Reshaping a minibinder against ribosomal protein bL9

The target is large ribosomal subunit protein bL9 from Candidatus Uhrbacteria: MKVILMENIKGKGFCGDVIEVSDGYARNFLFPQTLAVEATPDALNRIAAQDQKAKKEAKRSHKAARVVADALEGAELTVTAKVNEDGVLYGAVSSKEISAAARAAGIALKPTQIKDHEPIKELGEYNLEAEFPGGYEASFRVMVADSDSSESI

The starting binder has 68 residues: PSPLEQLQYLMGRVFERMAKNISMAMFEILMEALFQQKRKEFPGVSDEEFEQIMKKFVEEYEEKYSDQ

Predicted structure:
């Protein structure tokens, strides 16, 4: 019969798992000790509905991520930063600054979605990648420009 | 101990073992399934009394474990 575990049982499963066991094991061991309950059709339907809700939410999240990945693919973002007399950035450009530049361009890129890259310590053009929920990826460019080289200060 | 007190004790023991390991949605499903299975063992406990016990443990779960 199918049963729902009421606690973690070594070798059988975790609390909330639906498992198949012999009728004797359920009736003589699991049920008397309240280690499991019978997986009634109603309980199984409620568990399945909860799983479908979680899958629907994941599908919606992946669809939104694809839209962002498509918008970011091939994009060029500009990050302005201050440099010293040697052209070295006072601080490396982080994923936060890149995310902020993307948001300013209307692309909802999160800092955690930017893949590992070498620290950006100089002005120039950098090719970066981002990874999104659902396994989507995008390649994009970041232009790091001197904030003081413009006609403004 | 009265049938109600026996049921409350049983449910308290199960709650302490189960609640920290599962989500709120799963907790409600399991508690309802457990109550349906145990209803036959406690014929002296009314449906209203069963509902009050369920409500008590749901509220306790929300207070202690809602962030899981």
């Amino acid at each position: 019969m199918k049963v729902i575990l009421m606690e973690n049982i070594k070798g059988k499963g975790f609390c909330g798992d639906v498992i198949e066991v012999s009728d004797g094991y359920a009736r003589n061991f699991l049920f008397p000790q309240t280690l499991a309950v019978e997986a009634t059709p109603d309980a199984l339907n409620r568990i399945a509905a909860q799983d479908q809700k979680a899958k629907k939410e994941a599908k919606r999240s992946h669809k939104a991520a694809r839209v962002v990945a498509d918008a970011l693919e091939g994009a060029e973002l500009t990050v302005t930063a201050k440099v010293n007399e040697d052209g070295v950035l006072y601080g490396a450009v982080s994923s936060k600054e890149i995310s902020a530049a993307a948001r300013a361009a209307g692309i909802a890129l999160k800092p955690t979605q930017i893949k590992d890259h070498e620290p950006i310590k100089e002005l120039g053009e950098y090719n970066l990648e981002a990874e999104f929920p659902g396994g989507y990826e995008a390649s994009f460019r970041v232009m790091v420009a001197d904030s003081d080289s413009s006609e403004s200060i | 101990p009265s049938p109600l007190e026996q049921l409350q004790y049983l449910m308290g023991r199960v709650f302490e073992r189960m609640a920290k390991n599962i989500s709120m949605a799963m907790f409600e499903i399991l508690m309802e399934a457990l109550f349906q299975q145990k209803r036959k063992e406690f014929p002296g406990v009314s449906d209203e009394e069963f509902e009050q016990i369920m409500k008590k443990f749901v509220e306790e779960y929300e207070e202690k474990y809602s962030d899981q």

The site combines a nonpolar patch (target I4, M6, C15 and V37), a helix bearing target A43, R46, I47 and Q50, and a rim around target F31 to T34. The binder covers it with its first two helices and the loop between them. All structures and binding changes here are computed, not observed. Each trial modifies the incumbent, the best design so far, and residues belong to the binder unless labelled as the target's.

Trial 1 makes the replacements E32S, A33L, L34A and D67Q. In helix 2, E32 grazes target R46, A33 grazes target V37 and A43, and L34 rests on target M6, T34 and V37; D67 has no lasting contact. The variant is predicted to bind more strongly, and becomes the incumbent. S32 hydrogen-bonds to target R46, L33 packs against target V37 and A43, and A34 keeps only target M6. Moving bulk from position 34 to 33 may seat the helix better.

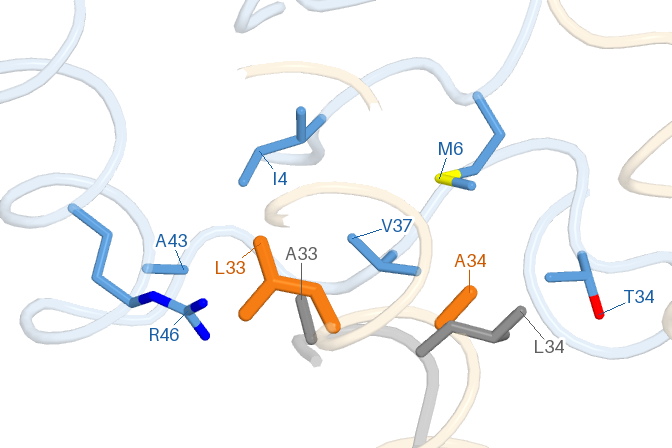
L34A and A33L near target M6, V37 and A43, with old side chains gray, new ones orange and target residues blue. Throughout, dashed lines are the polar contacts of just the one model drawn; some don't hold up in repeat predictions, and the text doesn't count them.

Trial 2 tries R17K, I22L, M31N and L33Q. R17 forms a salt bridge with target E7, L33 holds its new patch, and I22 and M31 skim the surface. The predicted hold is far looser, with no reliable pose. A polar amide probably suits L33's nonpolar surroundings poorly.

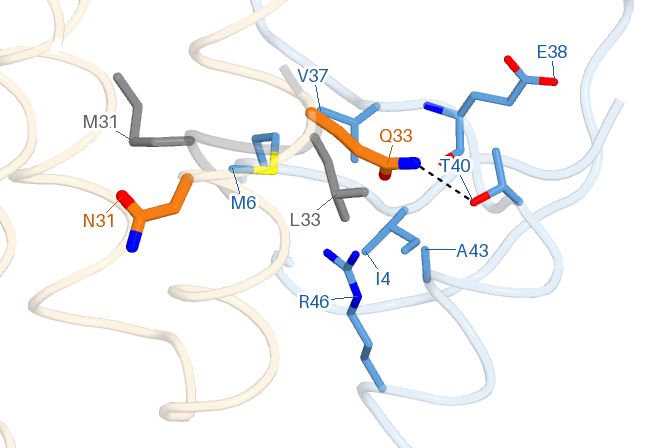
L33Q and M31N near target M6, V37 and A43.

Trial 3 brings L10F, L33F and K38L. L10 brushes target T34, L33 lies on target V37 and A43, and K38 hydrogen-bonds to the backbone of target F31 and P32. Computed binding deteriorates sharply, and the placement is uncertain. Leucine's side chain cannot donate those bonds, and phenylalanine may crowd position 33.

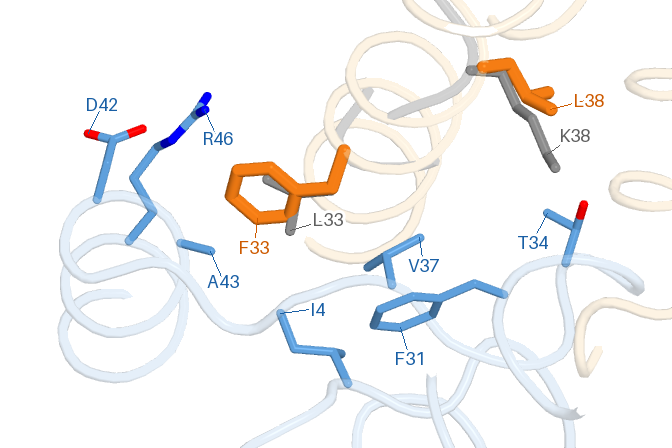
L33F and K38L near target F31, V37 and A43.

Trial 4 combines M18V, L30M, Q37A and K38E. M18 and L30 share target M6, while Q37 bonds to the backbone of target A36 and E38, and K38 to the rim. The model says these likely diminish binding greatly, and finds no convincing pose. Glutamate may be repelled by the backbone oxygens that welcome lysine.

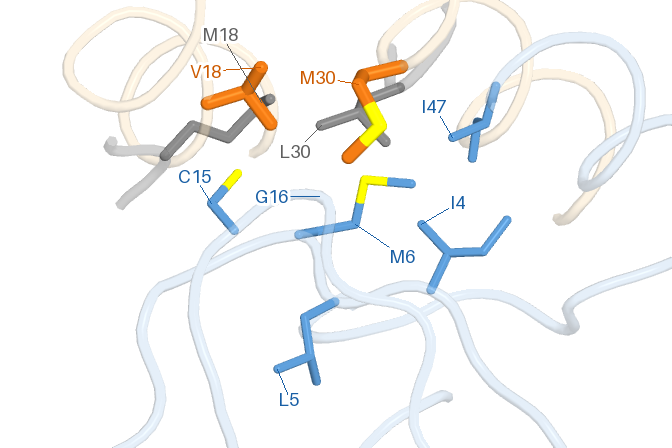
L30M and M18V near target I4, M6 and G16.

Trial 5 introduces R17F, M18F, M31F and L33Y at positions facing target E7, M6 and V37. So edited, the binder is expected to bind far less strongly, without a dependable pose. Phenylalanine cannot make R17's salt bridge, and so many rigid rings may not fit.

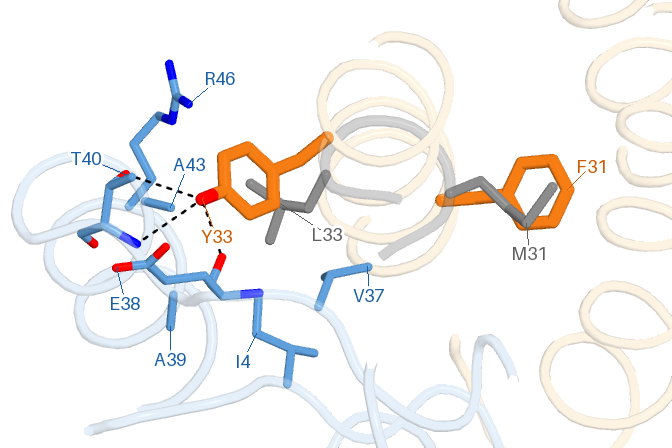
L33Y and M31F near target V37, A43 and R46.

Trial 6 makes M18L, L33P, Q37R and K38Q, changing the residues on target M6, A43, V37 and the rim, respectively. Together they push predicted binding steeply downward and leave the pose unresolved. Proline lacks the backbone hydrogen a helix needs, so it may distort helix 2.

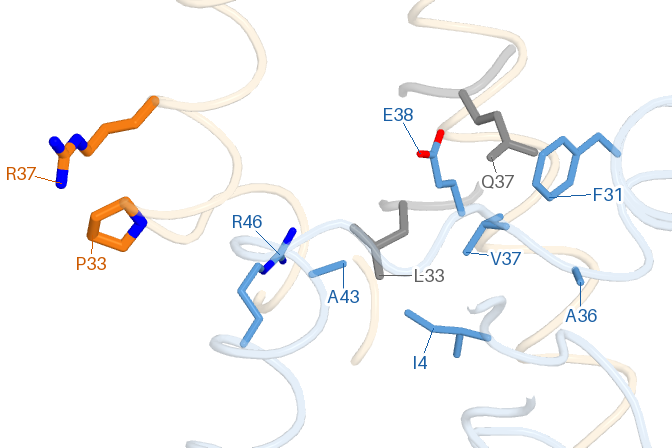
Q37R and L33P, laid onto the incumbent's pose, near target F31, V37 and A43.

Trial 7 tries A19P, I29V, S32G and Q37A. Loop residue A19 touches target C15, I29 lies on target R46 and Q50, and S32 and Q37 supply hydrogen bonds. The variant is expected to bind on par with the incumbent, which stays. P19 and V29 retain their partners, while G32 and A37 give up the bonds. Those bonds seem dispensable here, so Q37A alone probably does not explain trial 4.

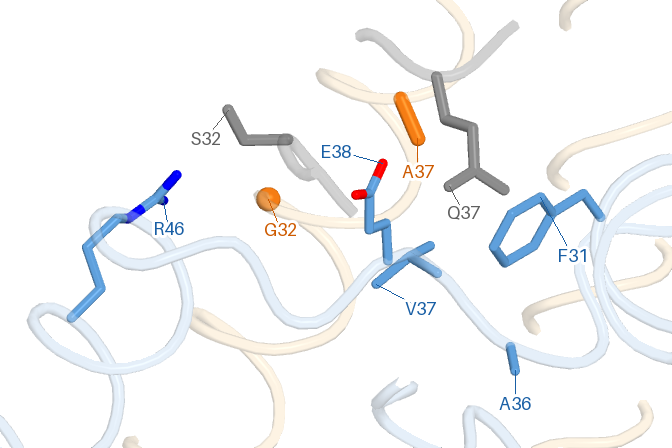
Q37A and S32G near target V37, E38 and R46.

Trial 8 brings L10N, A19W and K38M. L10 and K38 flank the rim, and A19 meets target C15. The modelled hold is looser. N10 bonds to the backbone of target P32 and R13 gains a salt bridge with target E7, but W19 loses contact and M38 merely rests on target T34. The new polar contacts apparently fail to repay the losses.

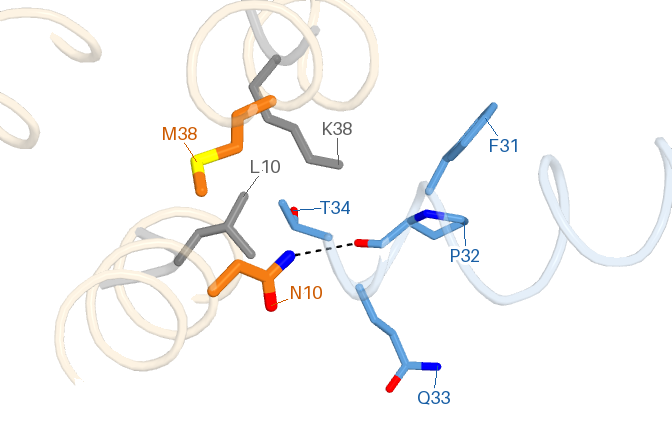
K38M and L10N near target P32, Q33 and T34.

Trial 9 combines L10I, M18L, L33I and K38I, at the rim and on target M6, V37 and A43. Predicted binding deteriorates greatly. All four newcomers touch the target, with I33 reaching target I4 and I47, yet K38's bonds vanish and L30 leaves target M6 and G16. Nonpolar character alone seems insufficient; shape probably matters too.

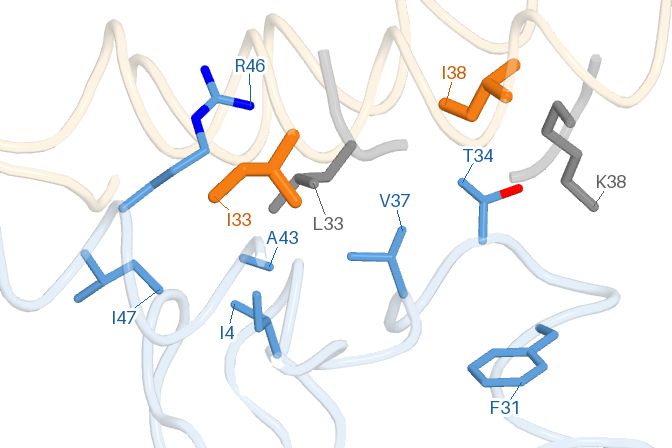
L33I and K38I near target I4, T34 and I47.

Trial 10 introduces M18K, I29M, L33F and K38R. M18 touches target M6, I29 and L33 face the target helix, and K38 bonds to the rim. According to the model, binding likely falls a long way. The binder shifts, K18 only brushes target N8, R38 leans on target P32, and R17's salt bridge breaks. Larger side chains may displace helix 2.

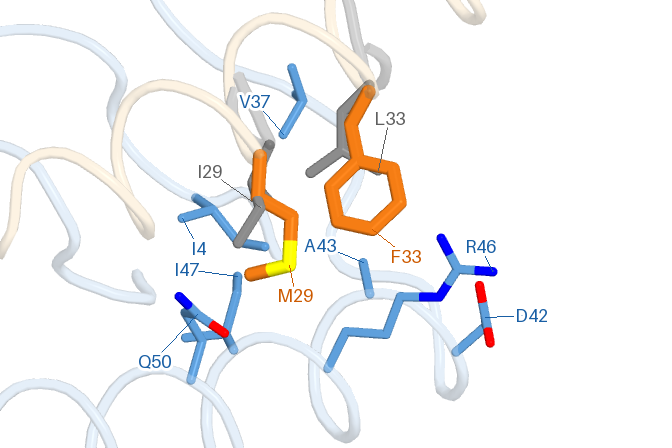
L33F and I29M near target A43, R46 and I47.

Trial 11 makes M18K, L30Y and L33K, where the old residues cover target M6, G16, V37 and A43. With these replacements, the binder is predicted to bind much less strongly, and no trustworthy pose emerges. Burying charges against nonpolar surface is a likely cost.

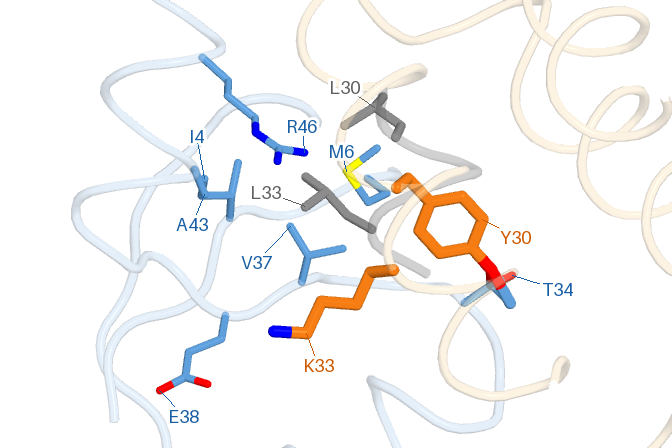
L30Y and L33K near target I4, M6 and V37.

Trial 12 tries A19M, S32K, L33M and A34L, whose old residues meet target C15, R46, V37 and M6, respectively. The set drives computed binding far downward. M19 and K32 make no lasting contact, although M33 and L34 both pack widely. Two large neighbors may overfill the space, and lysine brings like charge toward target R46.

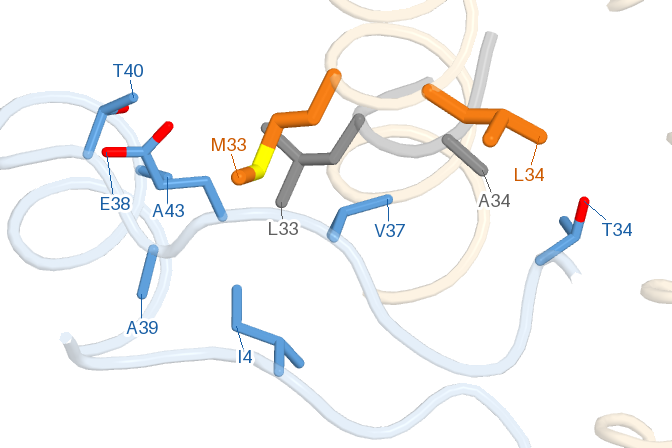
L33M and A34L near target I4, T34 and V37.

Trial 13 brings R17T, I29Y, Q36W and Q37F. R17 pairs with target E7, I29 and, faintly, Q36 touch target R46, and Q37 lies on target F31 and V37. The variant is predicted to bind far more weakly, and its pose is unclear. Threonine cannot form the salt bridge, and the rings may be too bulky.

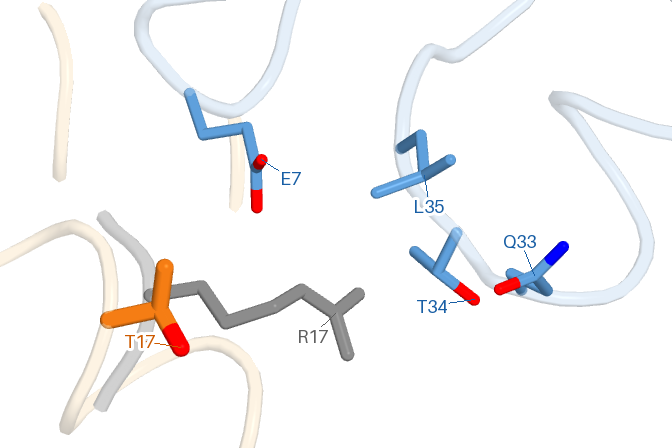
R17T, laid onto the incumbent's pose, near target E7, Q33 and T34.

Trial 14 combines M18E, A19S, A25S and K38Q, at positions touching target M6, C15, Q50 and the rim. The predicted grip is much looser. S25 keeps target Q50 and Q38 bonds to target F31 and T34, but E18 and S19 disengage. The loop probably needs nonpolar side chains here.

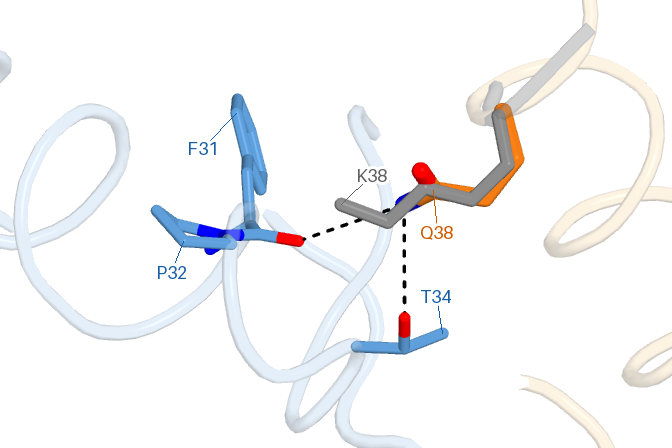
K38Q near target F31, P32 and T34.

Trial 15 introduces M26E, I29Q, A34L and Q37Y. M26 and I29 cover target R46, I47 and Q50 between them, A34 touches target M6, and Q37 target V37. Modelled binding deteriorates severely, with no settled pose. Glutamate is plausibly a poor partner for target I47.

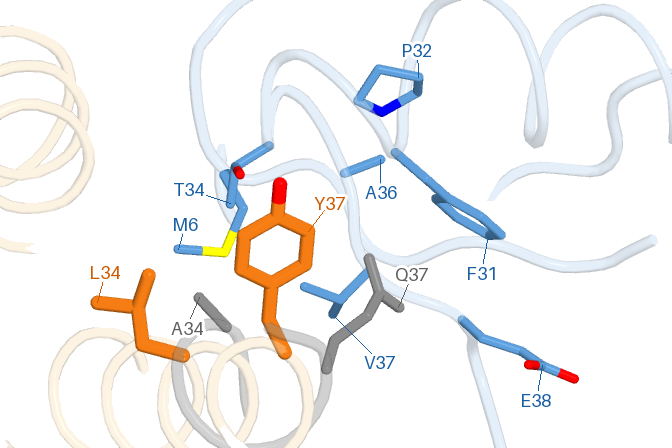
Q37Y and A34L, laid onto the incumbent's pose, near target M6, F31 and V37.

Trial 16 makes A25K, M26D, I29F and L30M. The first three face the target helix, and L30 lies on target M6 and G16. The model suggests greatly diminished binding and cannot place the binder firmly. Charge at position 26 is again a suspect.

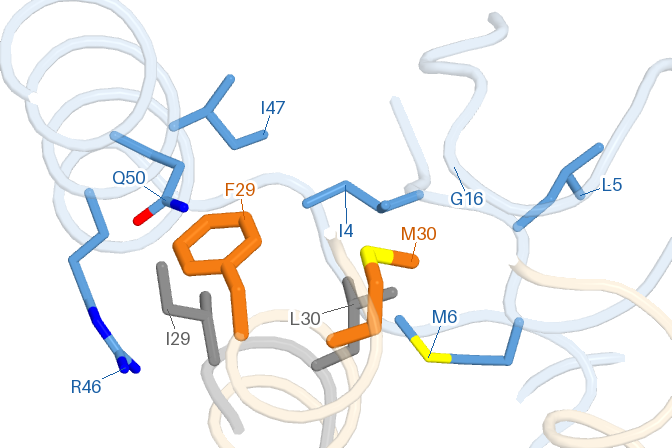
L30M and I29F near target M6, R46 and I47.

Trial 17 tries L4R, A19P and S66A. Only A19 has a steady partner, target C15. So edited, the binder is expected to bind more strongly, and it becomes the incumbent. P19 keeps that partner, R4 and A66 stay clear, and L33 loses target V37. The contacts do not explain the gain. Proline might stiffen the loop, though trial 7 includes it without net benefit.

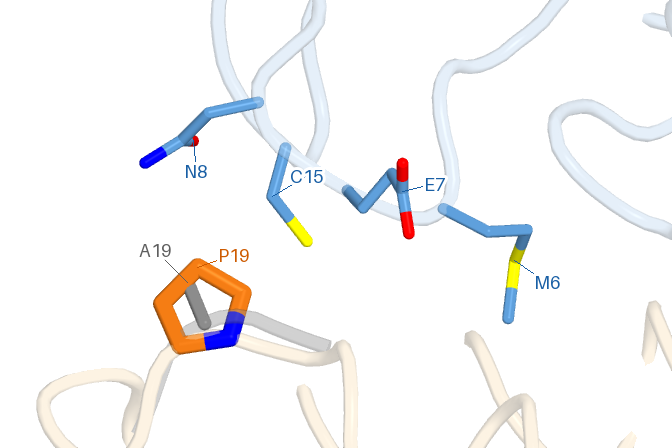
A19P near target N8 and C15.

Trial 18 brings M18F, A25S, M26N and Q37G, where the old residues touch target M6, Q50, I47 and V37, respectively. These push predicted binding far downward, leaving no credible pose. Asparagine offers less nonpolar surface than methionine, and glycine may loosen helix 2.

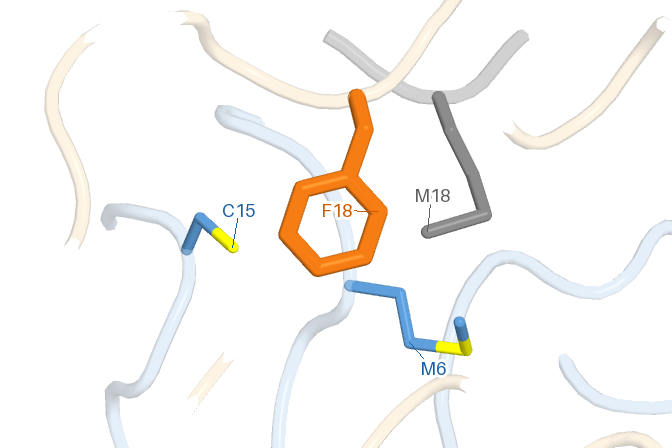
M18F near target M6 and C15.

Trial 19 combines V14T, A25E, Q36E and M54Q. V14 rests on target T34, A25 on target Q50, Q36 grazes target R46, and M54 has no steady partner. The variant is predicted to bind more strongly, and takes over as incumbent. T14 also reaches target M6, E25 keeps target Q50, and Q54 stays clear. E36 forms a salt bridge with target R46, which may outweigh its closeness to the like-charged target D42.

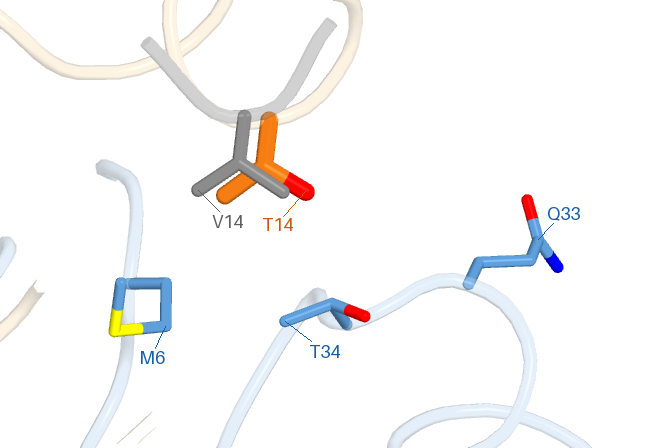
V14T near target M6, Q33 and T34.

The best design carries the replacements from trials 1, 17 and 19. It is predicted to bind far better than the start, with a confidently modelled interface: PSPREQLQYLMGRTFERMPKNISMEMFEILMSLAFEQKRKEFPGVSDEEFEQIQKKFVEEYEEKYAQQ

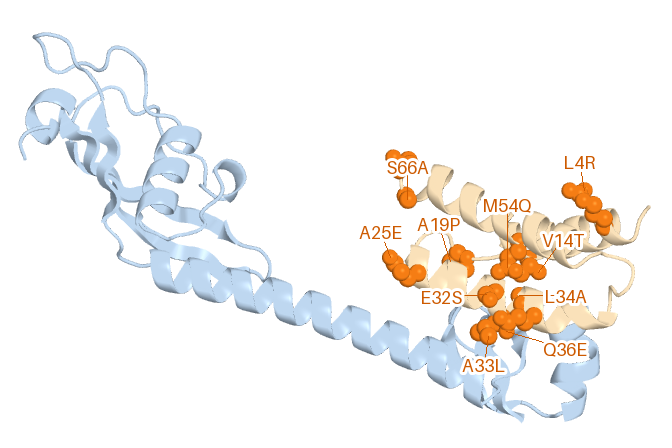
The final complex, with the target pale blue, the binder pale orange and side chains that differ from the start as orange spheres.

Because replacements always come in groups, each position's preference is an inference. The predictions favor a closely fitted nonpolar center: M18 and L30 on target M6, M26 on target I47, and L33 on target A43 beside a small A34. Position 19 suits alanine or proline against target C15, and position 29 isoleucine or valine against target R46 and Q50.

Around that center, they favor R17 beside target E7, T14 on target M6 and T34, K38 donating a hydrogen bond to the rim backbone, and E36 pairing with target R46. The hydrogen bonds of S32 and Q37 appear more negotiable. The predictions disfavor charged or polar side chains at 18, 26 and 33, aromatic rings in the center, proline within helix 2, and large residues at both 33 and 34.